# Reading the interface between a minibinder and a MarR-type protein

The binder covers a surface made of strands, their neighbouring loops and part of a helix on its target, an HTH marR-type domain-containing protein. The binder is a helical miniprotein of 63 residues. All structures and binding effects described here come from computation, not measurement.

Target sequence: MADENVLRSIGVIARALDSIANIEFKQFDLTRGQYLYLVRVCEHPGIIQERLIEMIKVDRTSASRVIQKLEKNGFIMRQADEVNKKIKHIFPTDKGQRIYPQIKRENDYSTTVALQGLSSAQIKTVTQLLTKMSANVSADWEGVKKGQPRQY

Starting binder sequence: MSEEEEIKRLALWLKAMLRQRGYKVPIKELKKVVREYKALGIPHPNMYDMVKALVDFWKELNQ

Folding the sequences together gives this model.
Amino acid sequence: MADENVLRSIGVIARALDSIANIEFKQFDLTRGQYLYLVRVCEHPGIIQERLIEMIKVDRTSASRVIQKLEKNGFIMRQADEVNKKIKHIFPTDKGQRIYPQIKRENDYSTTVALQGLSSAQIKTVTQLLTKMSANVSADWEGVKKGQPRQY
Amino acid sequence: MSEEEEIKRLALWLKAMLRQRGYKVPIKELKKVVREYKALGIPHPNMYDMVKALVDFWKELNQ
């Protein structure tokens, strides 16, 4: 139970922030999770689709559906590589770029709220700890995704 | 990132933006545009302004 309190807190934070983002960005027809992809594309214009999927840590099928929907709704565009046509580069559209400052503003405010009352030393420590926890979970997730049984 | 990889990235970006506006331009020509733009010494090329200028130029030719 004590160990699960940490994971429950992470889950509450993630769900709350996603809920806020869905409310804030509903006017742009961005549904849950889609803004995360748009942010990465605006920050890394030309990112390869496979790299974007790796950054988000979502299964390939789900990520591909989100990317297709963002393209259909005019937020991003895909361009085949000149040499390897199987590689897709992803760029923001004008629409995506105009929305990005509003997403960045919301993200910066959410960061301020989440870190309120923490010292610089505490922020550095929690970042390091969360990075380690993320690596542990990502490794386990890779095994599960490949069909490897977990040992309970 | 190498200078050639950056030229490729920007040319692919122009290609995508132009395609959205109904223009099909070979990547080789867009690389030339990018190289000429960079030779002007502008530190942060504005992709939107570049596409707008190219489209405006082609619209005038169709008058």

Every mutation is in the binder. Each candidate is built from the baseline, the best design so far, and compared with it.

## The first helix and the target's strands

Binder Arg19 hydrogen-bonds to target Gln79 and the backbone of Arg78, while binder Lys31 forms a salt bridge with target Glu82. If Arg19→Asp and Lys31→Arg are made, does binding suffer?

Yes, it is predicted to suffer. Arg31 keeps the salt bridge, but the short Asp19 only grazes target Gln79, and binder Lys8 loses its salt bridge to target Asp81. The missing polar contacts are the likely cost, though the two mutations are not tested separately.

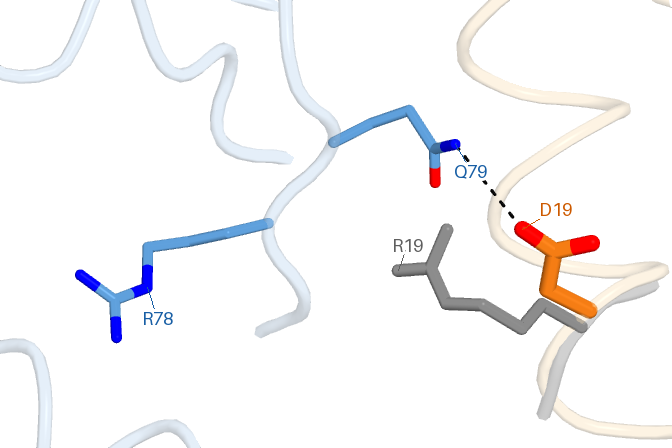
Arg19→Asp beside target Arg78 and Gln79, with the old side chain gray, the new one orange and target residues blue. In every panel, a dashed line is a polar contact in that particular model; a bond that most other predictions lack is treated as absent in the text.

Binder Trp13 lies against target Pro45, Phe91 and Pro92, and binder Met17 against target Met77. Does binding survive Trp13→Val and Met17→Ile intact?

No, predicted binding weakens sharply, and no reliable bound structure emerges. Both replacements branch close to the backbone and probably cannot reach as far across this nonpolar patch.

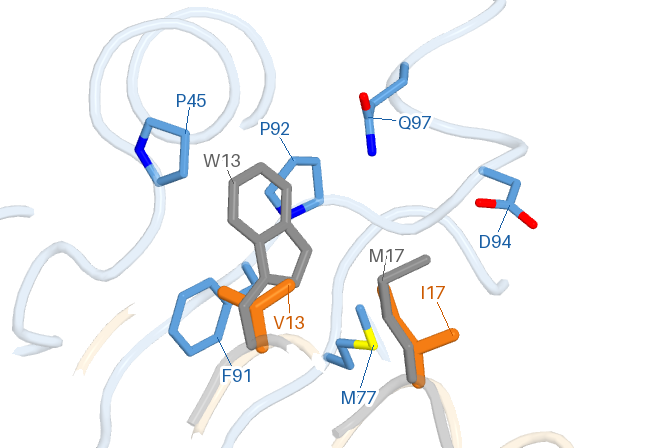
Trp13→Val and Met17→Ile, laid onto the baseline's pose, near target Pro45, Met77, Phe91 and Pro92.

Binder Arg9 hydrogen-bonds to the backbone of target Pro45 and touches Phe91, while binder Leu12 rests on target Gln79, His89 and Phe91. True or false: Arg9→Ser with Leu12→Ser costs the binder some binding?

True, and the computed loss is large. The binder's placement becomes uncertain, plausibly because two small polar serines leave target Phe91 poorly covered.

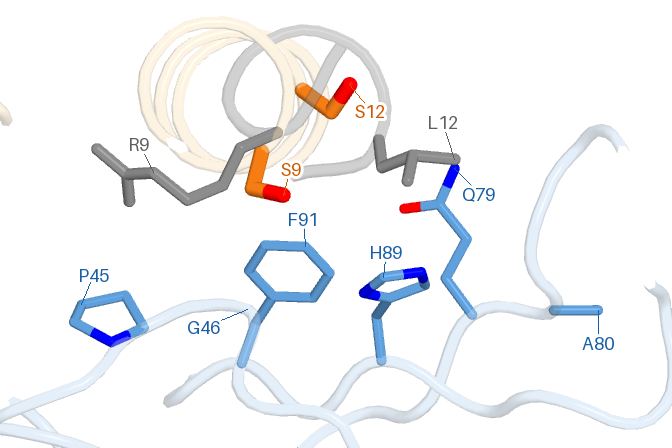
Arg9→Ser and Leu12→Ser near target Pro45, Gln79, His89 and Phe91.

Binder Arg9 and Trp13 both meet target Pro45 and Phe91, and binder Lys15 leans on target Gln79. Is a candidate with Arg9→Ile, Trp13→Ile and Lys15→His an improvement over the baseline?

No, it is predicted to be a long step backward, with no dependable model of the complex. Losing the tryptophan ring is a reasonable suspect, but the result cannot be pinned on one mutation.

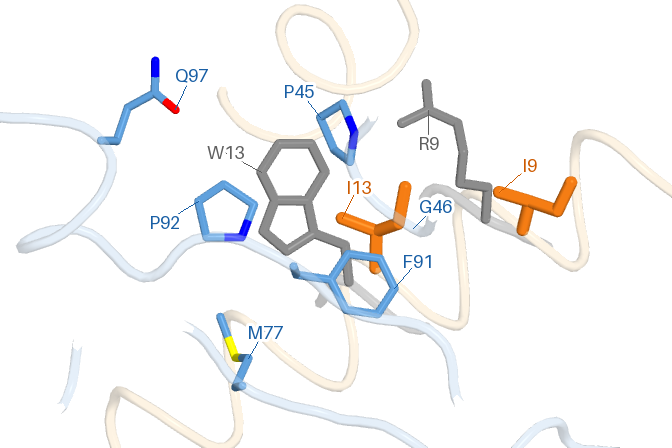
Trp13→Ile and Arg9→Ile near target Pro45, Gly46, Phe91 and Pro92.

## The patch around target Phe91 and Pro92

Binder Trp13 covers this patch, Arg19 bonds to target Arg78 and Gln79, and binder Gln20 touches target Met77. Do Trp13→Val, Arg19→Leu and Gln20→Trp together weaken or strengthen the association?

They greatly weaken it in the prediction, leaving the new contacts unresolved. Leucine cannot make arginine's side-chain hydrogen bonds, and a ring at position 20 apparently does not make up for the one removed at 13.

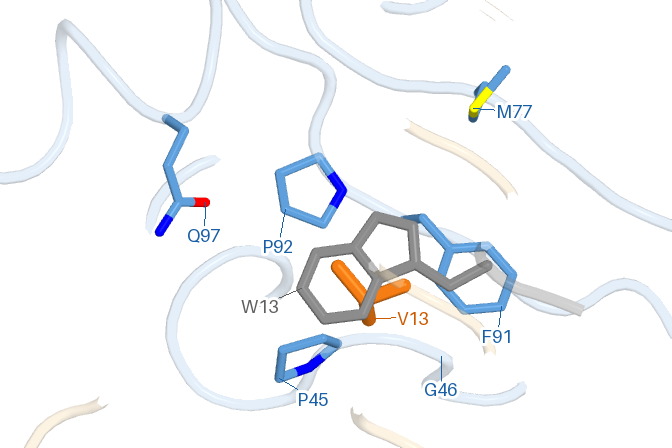
Trp13→Val near target Pro45, Met77, Phe91 and Pro92.

Say we make only Trp13→Arg, replacing the ring that sits on target Pro45, Phe91 and Pro92. Gain, loss, or no real change in binding?

A large predicted loss, with no trustworthy bound arrangement. This single mutation shows that position 13 matters in its own right. Arginine is long, but its charged, flexible side chain probably suits these nonpolar rings poorly.

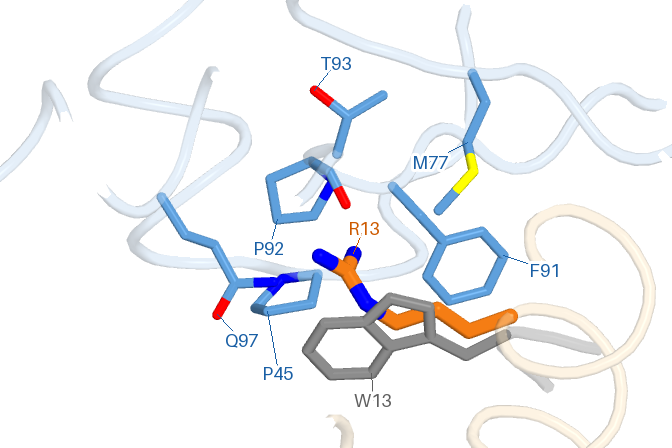
Trp13→Arg, laid onto the baseline's pose, near target Pro45, Phe91 and Pro92.

Trp13→Ile changes the same ring, and Lys31→Phe replaces the binder's salt-bridge partner for target Glu82. If both are made, does binding suffer?

Yes, modelled binding suffers badly, and the binder cannot be placed with confidence. Nonpolar character alone seems insufficient at position 13, although removing the charge at 31 may add to the damage.

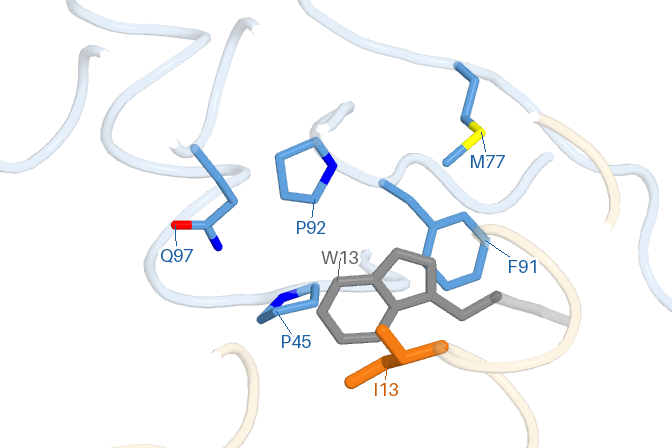
Trp13→Ile near target Pro45, Met77, Phe91 and Pro92.

One helical turn from Trp13 and its patch, binder Ala16 touches only target Met77. Does binding survive Trp13→Tyr and Ala16→Leu intact?

Yes, and it is predicted to improve, so both mutations enter the baseline. Tyr13 keeps the tryptophan's contacts, adds target Met77 and hydrogen-bonds to the backbone of target Pro92. Leu16 spans target Met77, Gln79 and Phe91. Elsewhere, binder Met47 and Tyr48 gain contacts, while Arg9 and Arg19 lose their bonds to the target backbone. A ring that both packs and offers a hydroxyl may explain the gain, but neither mutation is isolated.

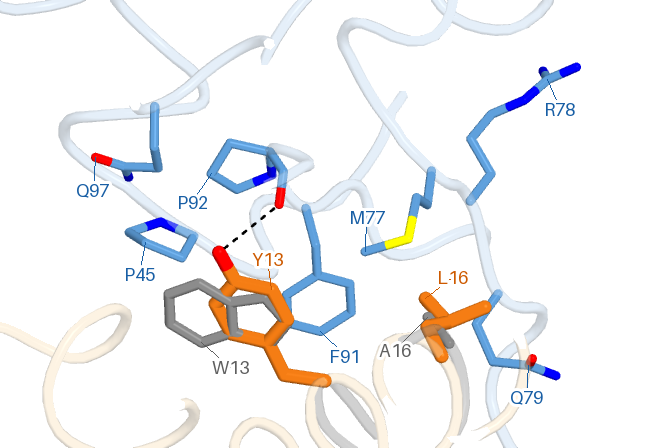
Trp13→Tyr and Ala16→Leu near target Pro45, Met77, Gln79, Phe91 and Pro92.

## The face formed by the first and third helices

Binder Arg9 now touches target Gly46, and binder Met47 touches target Pro45. Binder Tyr48 lies against target Asp94 and Gln97, hydrogen-bonding to the aspartate. True or false: Arg9→Tyr, Met47→Tyr and Tyr48→Lys cost some binding?

True, much of the predicted binding is lost, and the complex is too uncertain to read. Two new rings may crowd the target's Pro45 loop just as the ring at binder position 48 disappears.

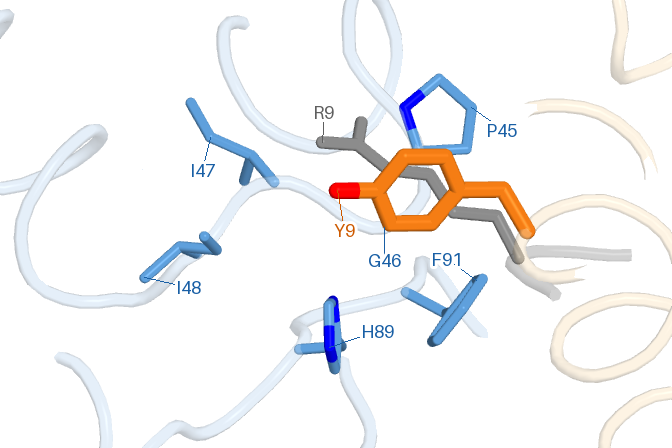
Arg9→Tyr near target Pro45, Gly46, His89 and Phe91.

Binder Leu12, Tyr13 and Leu16 all meet target Phe91. Is the candidate carrying Leu12→Ser, Tyr13→Trp and Leu16→Phe an improvement over the baseline?

No, it is computed to be far worse, without a convincing docked position. Tryptophan is tolerated in the starting design, so suspicion falls more on lost packing at position 12 or extra bulk at 16.

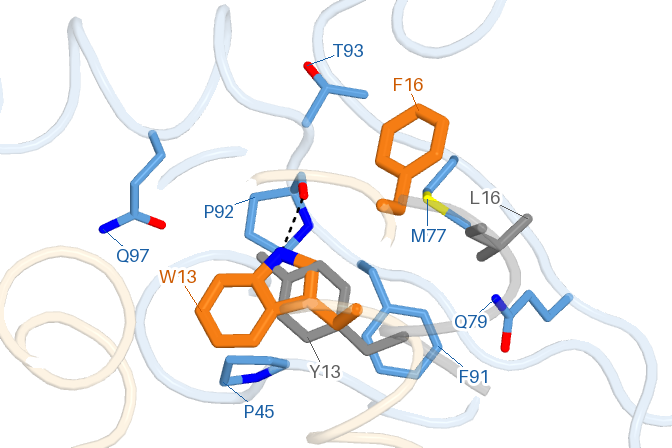
Tyr13→Trp and Leu16→Phe near target Met77, Gln79, Phe91 and Pro92.

Binder Tyr13 bonds to the backbone of target Pro92, and both it and Leu16 cover target Met77 and Phe91. Do Tyr13→His and Leu16→Ile weaken or strengthen the association?

They are expected to weaken it severely, and no clear binding mode is found. Histidine is smaller and more polar than tyrosine, and isoleucine is less suited to a helix than leucine, so either could loosen the fit.

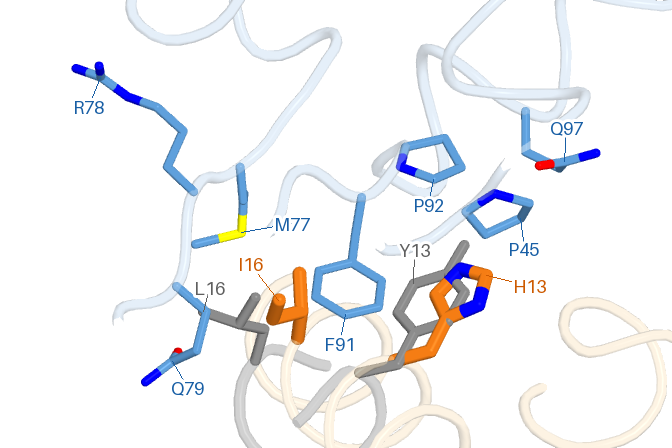
Tyr13→His and Leu16→Ile near target Met77, Gln79, Phe91 and Pro92.

## The rim at target Glu82 and Asp94

Binder Gln20 rests on target Met77, and binder Lys31 pairs with target Glu82. Say we introduce Gln20→Tyr and Lys31→Ala. Gain, loss, or no real change?

A steep loss in predicted binding, with the bound geometry left in doubt. Alanine cannot form the salt bridge and tyrosine may be too bulky at position 20, but their shares are unknown.

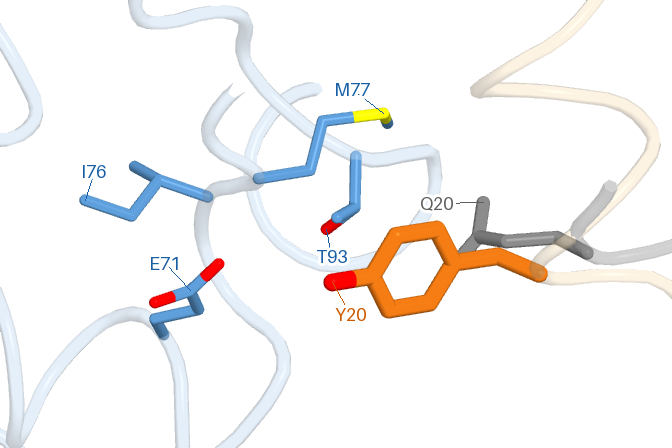
Gln20→Tyr near target Glu71, Ile76, Met77 and Thr93.

Binder Arg21 forms a salt bridge with target Asp94. If Arg21→Met is made, does binding suffer?

No, it is predicted to hold about steady, and the baseline keeps Arg21. Met21 makes no lasting contact with the target, but binder Lys52 takes up a salt bridge with Asp94, which may compensate.

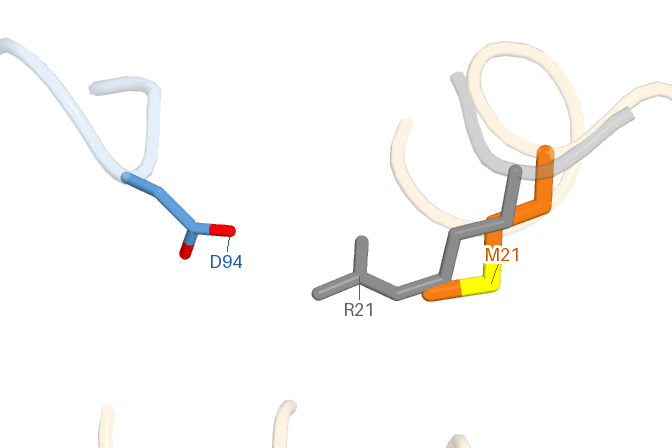
Arg21→Met beside target Asp94.

Binder Tyr48 hydrogen-bonds to target Asp94 and lies against both it and Gln97. Does binding survive Tyr48→Asn intact?

No, modelled binding weakens. Asn48 still touches target Gln97 and bonds to the backbone of target Cys42, but it loses Asp94. Binder Tyr13 also loses its bond to target Pro92, suggesting that the ring at 48 helps seat the central contacts.

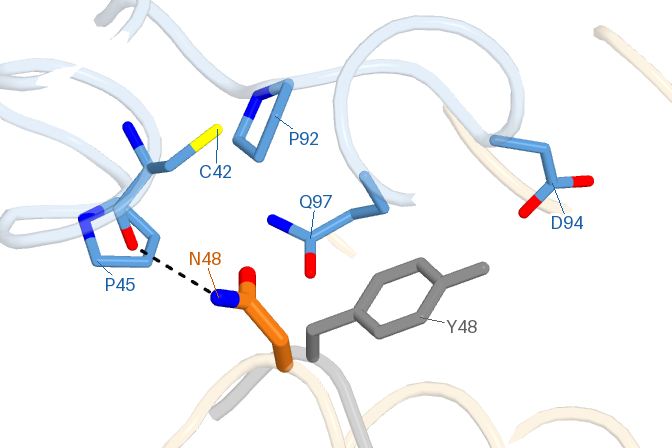
Tyr48→Asn near target Cys42, Pro92, Asp94 and Gln97.

Binder Arg9 sits against target Gly46, and binder Tyr48 against target Asp94 and Gln97. True or false: pairing Arg9→Lys with Tyr48→Asn costs some binding?

True, predicted binding falls. Lys9 only brushes target Pro45, Gly46 and Phe91, and binder Asn48 behaves as before. Binder Tyr13 trades its bond to target Pro92 for one to Gln97. Since Tyr48→Asn is unfavorable alone, it may account for the loss.

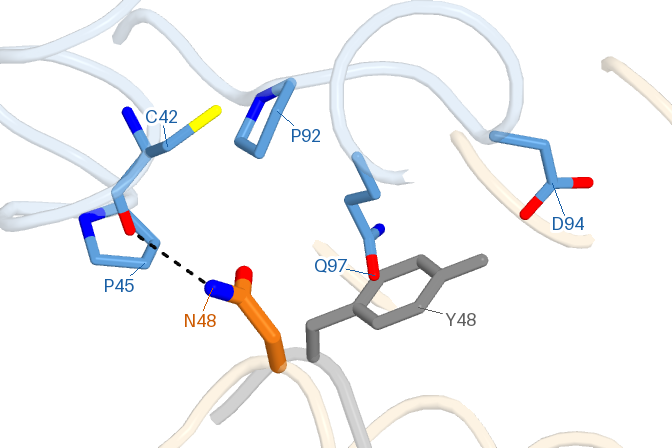
Tyr48→Asn among target Cys42, Pro45, Asp94 and Gln97.

Binder Arg19 now only grazes target Gln79, while binder Arg21 and Tyr48 both engage target Asp94. Is a candidate with Arg19→Thr, Arg21→Lys and Tyr48→Arg an improvement?

No, the prediction is a large step backward. Thr19 and Lys21 make no stable target contacts. Arg48 forms a salt bridge with target Asp94 but also comes near target Arg98, where repulsion may offset it. Lost packing of binder Tyr13 on target Pro45, and of binder Gln20 on target Met77, probably adds to the cost.

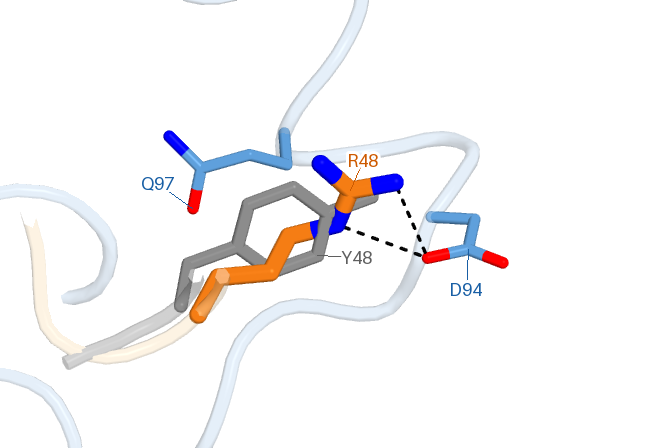
Tyr48→Arg beside target Asp94 and Gln97.

## The flanks at target Gly46 and Met77

Binder Arg9 rests against target Gly46. Does Arg9→Ile alone weaken or strengthen the association?

It strengthens the predicted association and joins the baseline. Ile9 keeps the Gly46 contact and adds target His89 and Phe91, so a compact nonpolar side chain seems to suit these rings. The earlier loss with Ile9 therefore probably comes from its companion mutations.

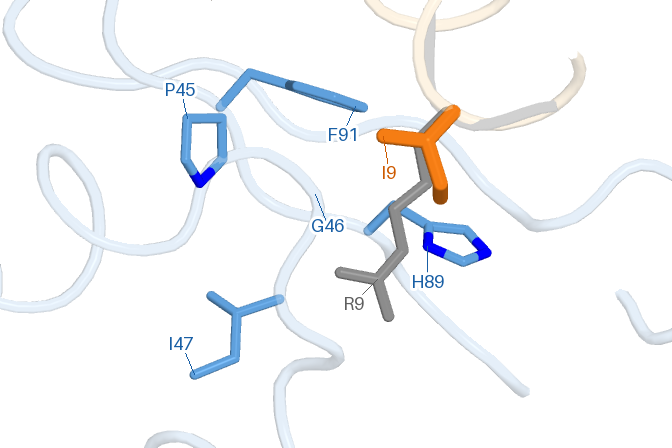
Arg9→Ile near target Gly46, His89 and Phe91.

Binder Leu16 touches target Met77, Gln79 and Phe91. Binder Asn46, in a loop, and Glu60, in the third helix, make no lasting target contact. Say we introduce Leu16→Ala, Asn46→Ser and Glu60→Arg. Gain, loss, or no real change?

A predicted gain, and all three are carried forward. Ala16 touches only target Met77, while binder Ser46 and Arg60 still lack steady contacts. Binder Lys15 regains target Gln79, and binder Gln20 reaches target Thr93. These contacts do not clearly explain the gain, but leucine is evidently dispensable at 16 in this setting.

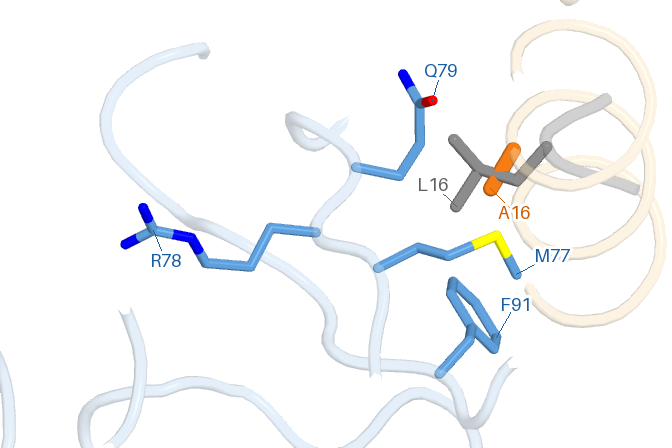
Leu16→Ala near target Met77, Arg78, Gln79 and Phe91.

## The whole interface

This last candidate is the best overall, with far better predicted binding than the start. It carries Arg9→Ile, Trp13→Tyr, Asn46→Ser and Glu60→Arg, with position 16 back to alanine.

Final binder sequence: MSEEEEIKILALYLKAMLRQRGYKVPIKELKKVVREYKALGIPHPSMYDMVKALVDFWKRLNQ

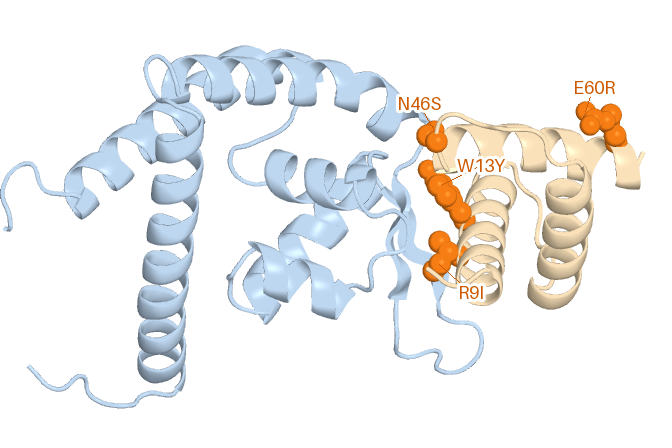
The final complex, with the target pale blue, the binder pale orange and side chains that differ from the start as orange spheres.

The predictions favor a binder that covers target Phe91 and its neighbours with a nonpolar helical face: isoleucine at 9, leucine at 12 and a large aromatic ring at 13, preferably a tyrosine that can bond to the backbone of target Pro92. Alanine suffices at 16. Tyrosine at 48 extends the interface onto target Asp94 and Gln97.

Around the rim, the favored design pairs binder Lys8, Lys31 and Arg21 with target Asp81, Glu82 and Asp94 respectively, though methionine can stand in at 21. Binder Arg19 hydrogen-bonds to the target strand at Arg78 and Gln79.

The predictions argue most directly against arginine at 13 and asparagine at 48. With less certainty, because the mutations come in combinations, they also disfavor valine, isoleucine or histidine at 13, serine at 12, aspartate at 19, bulky rings at 20 and a positive charge at 48.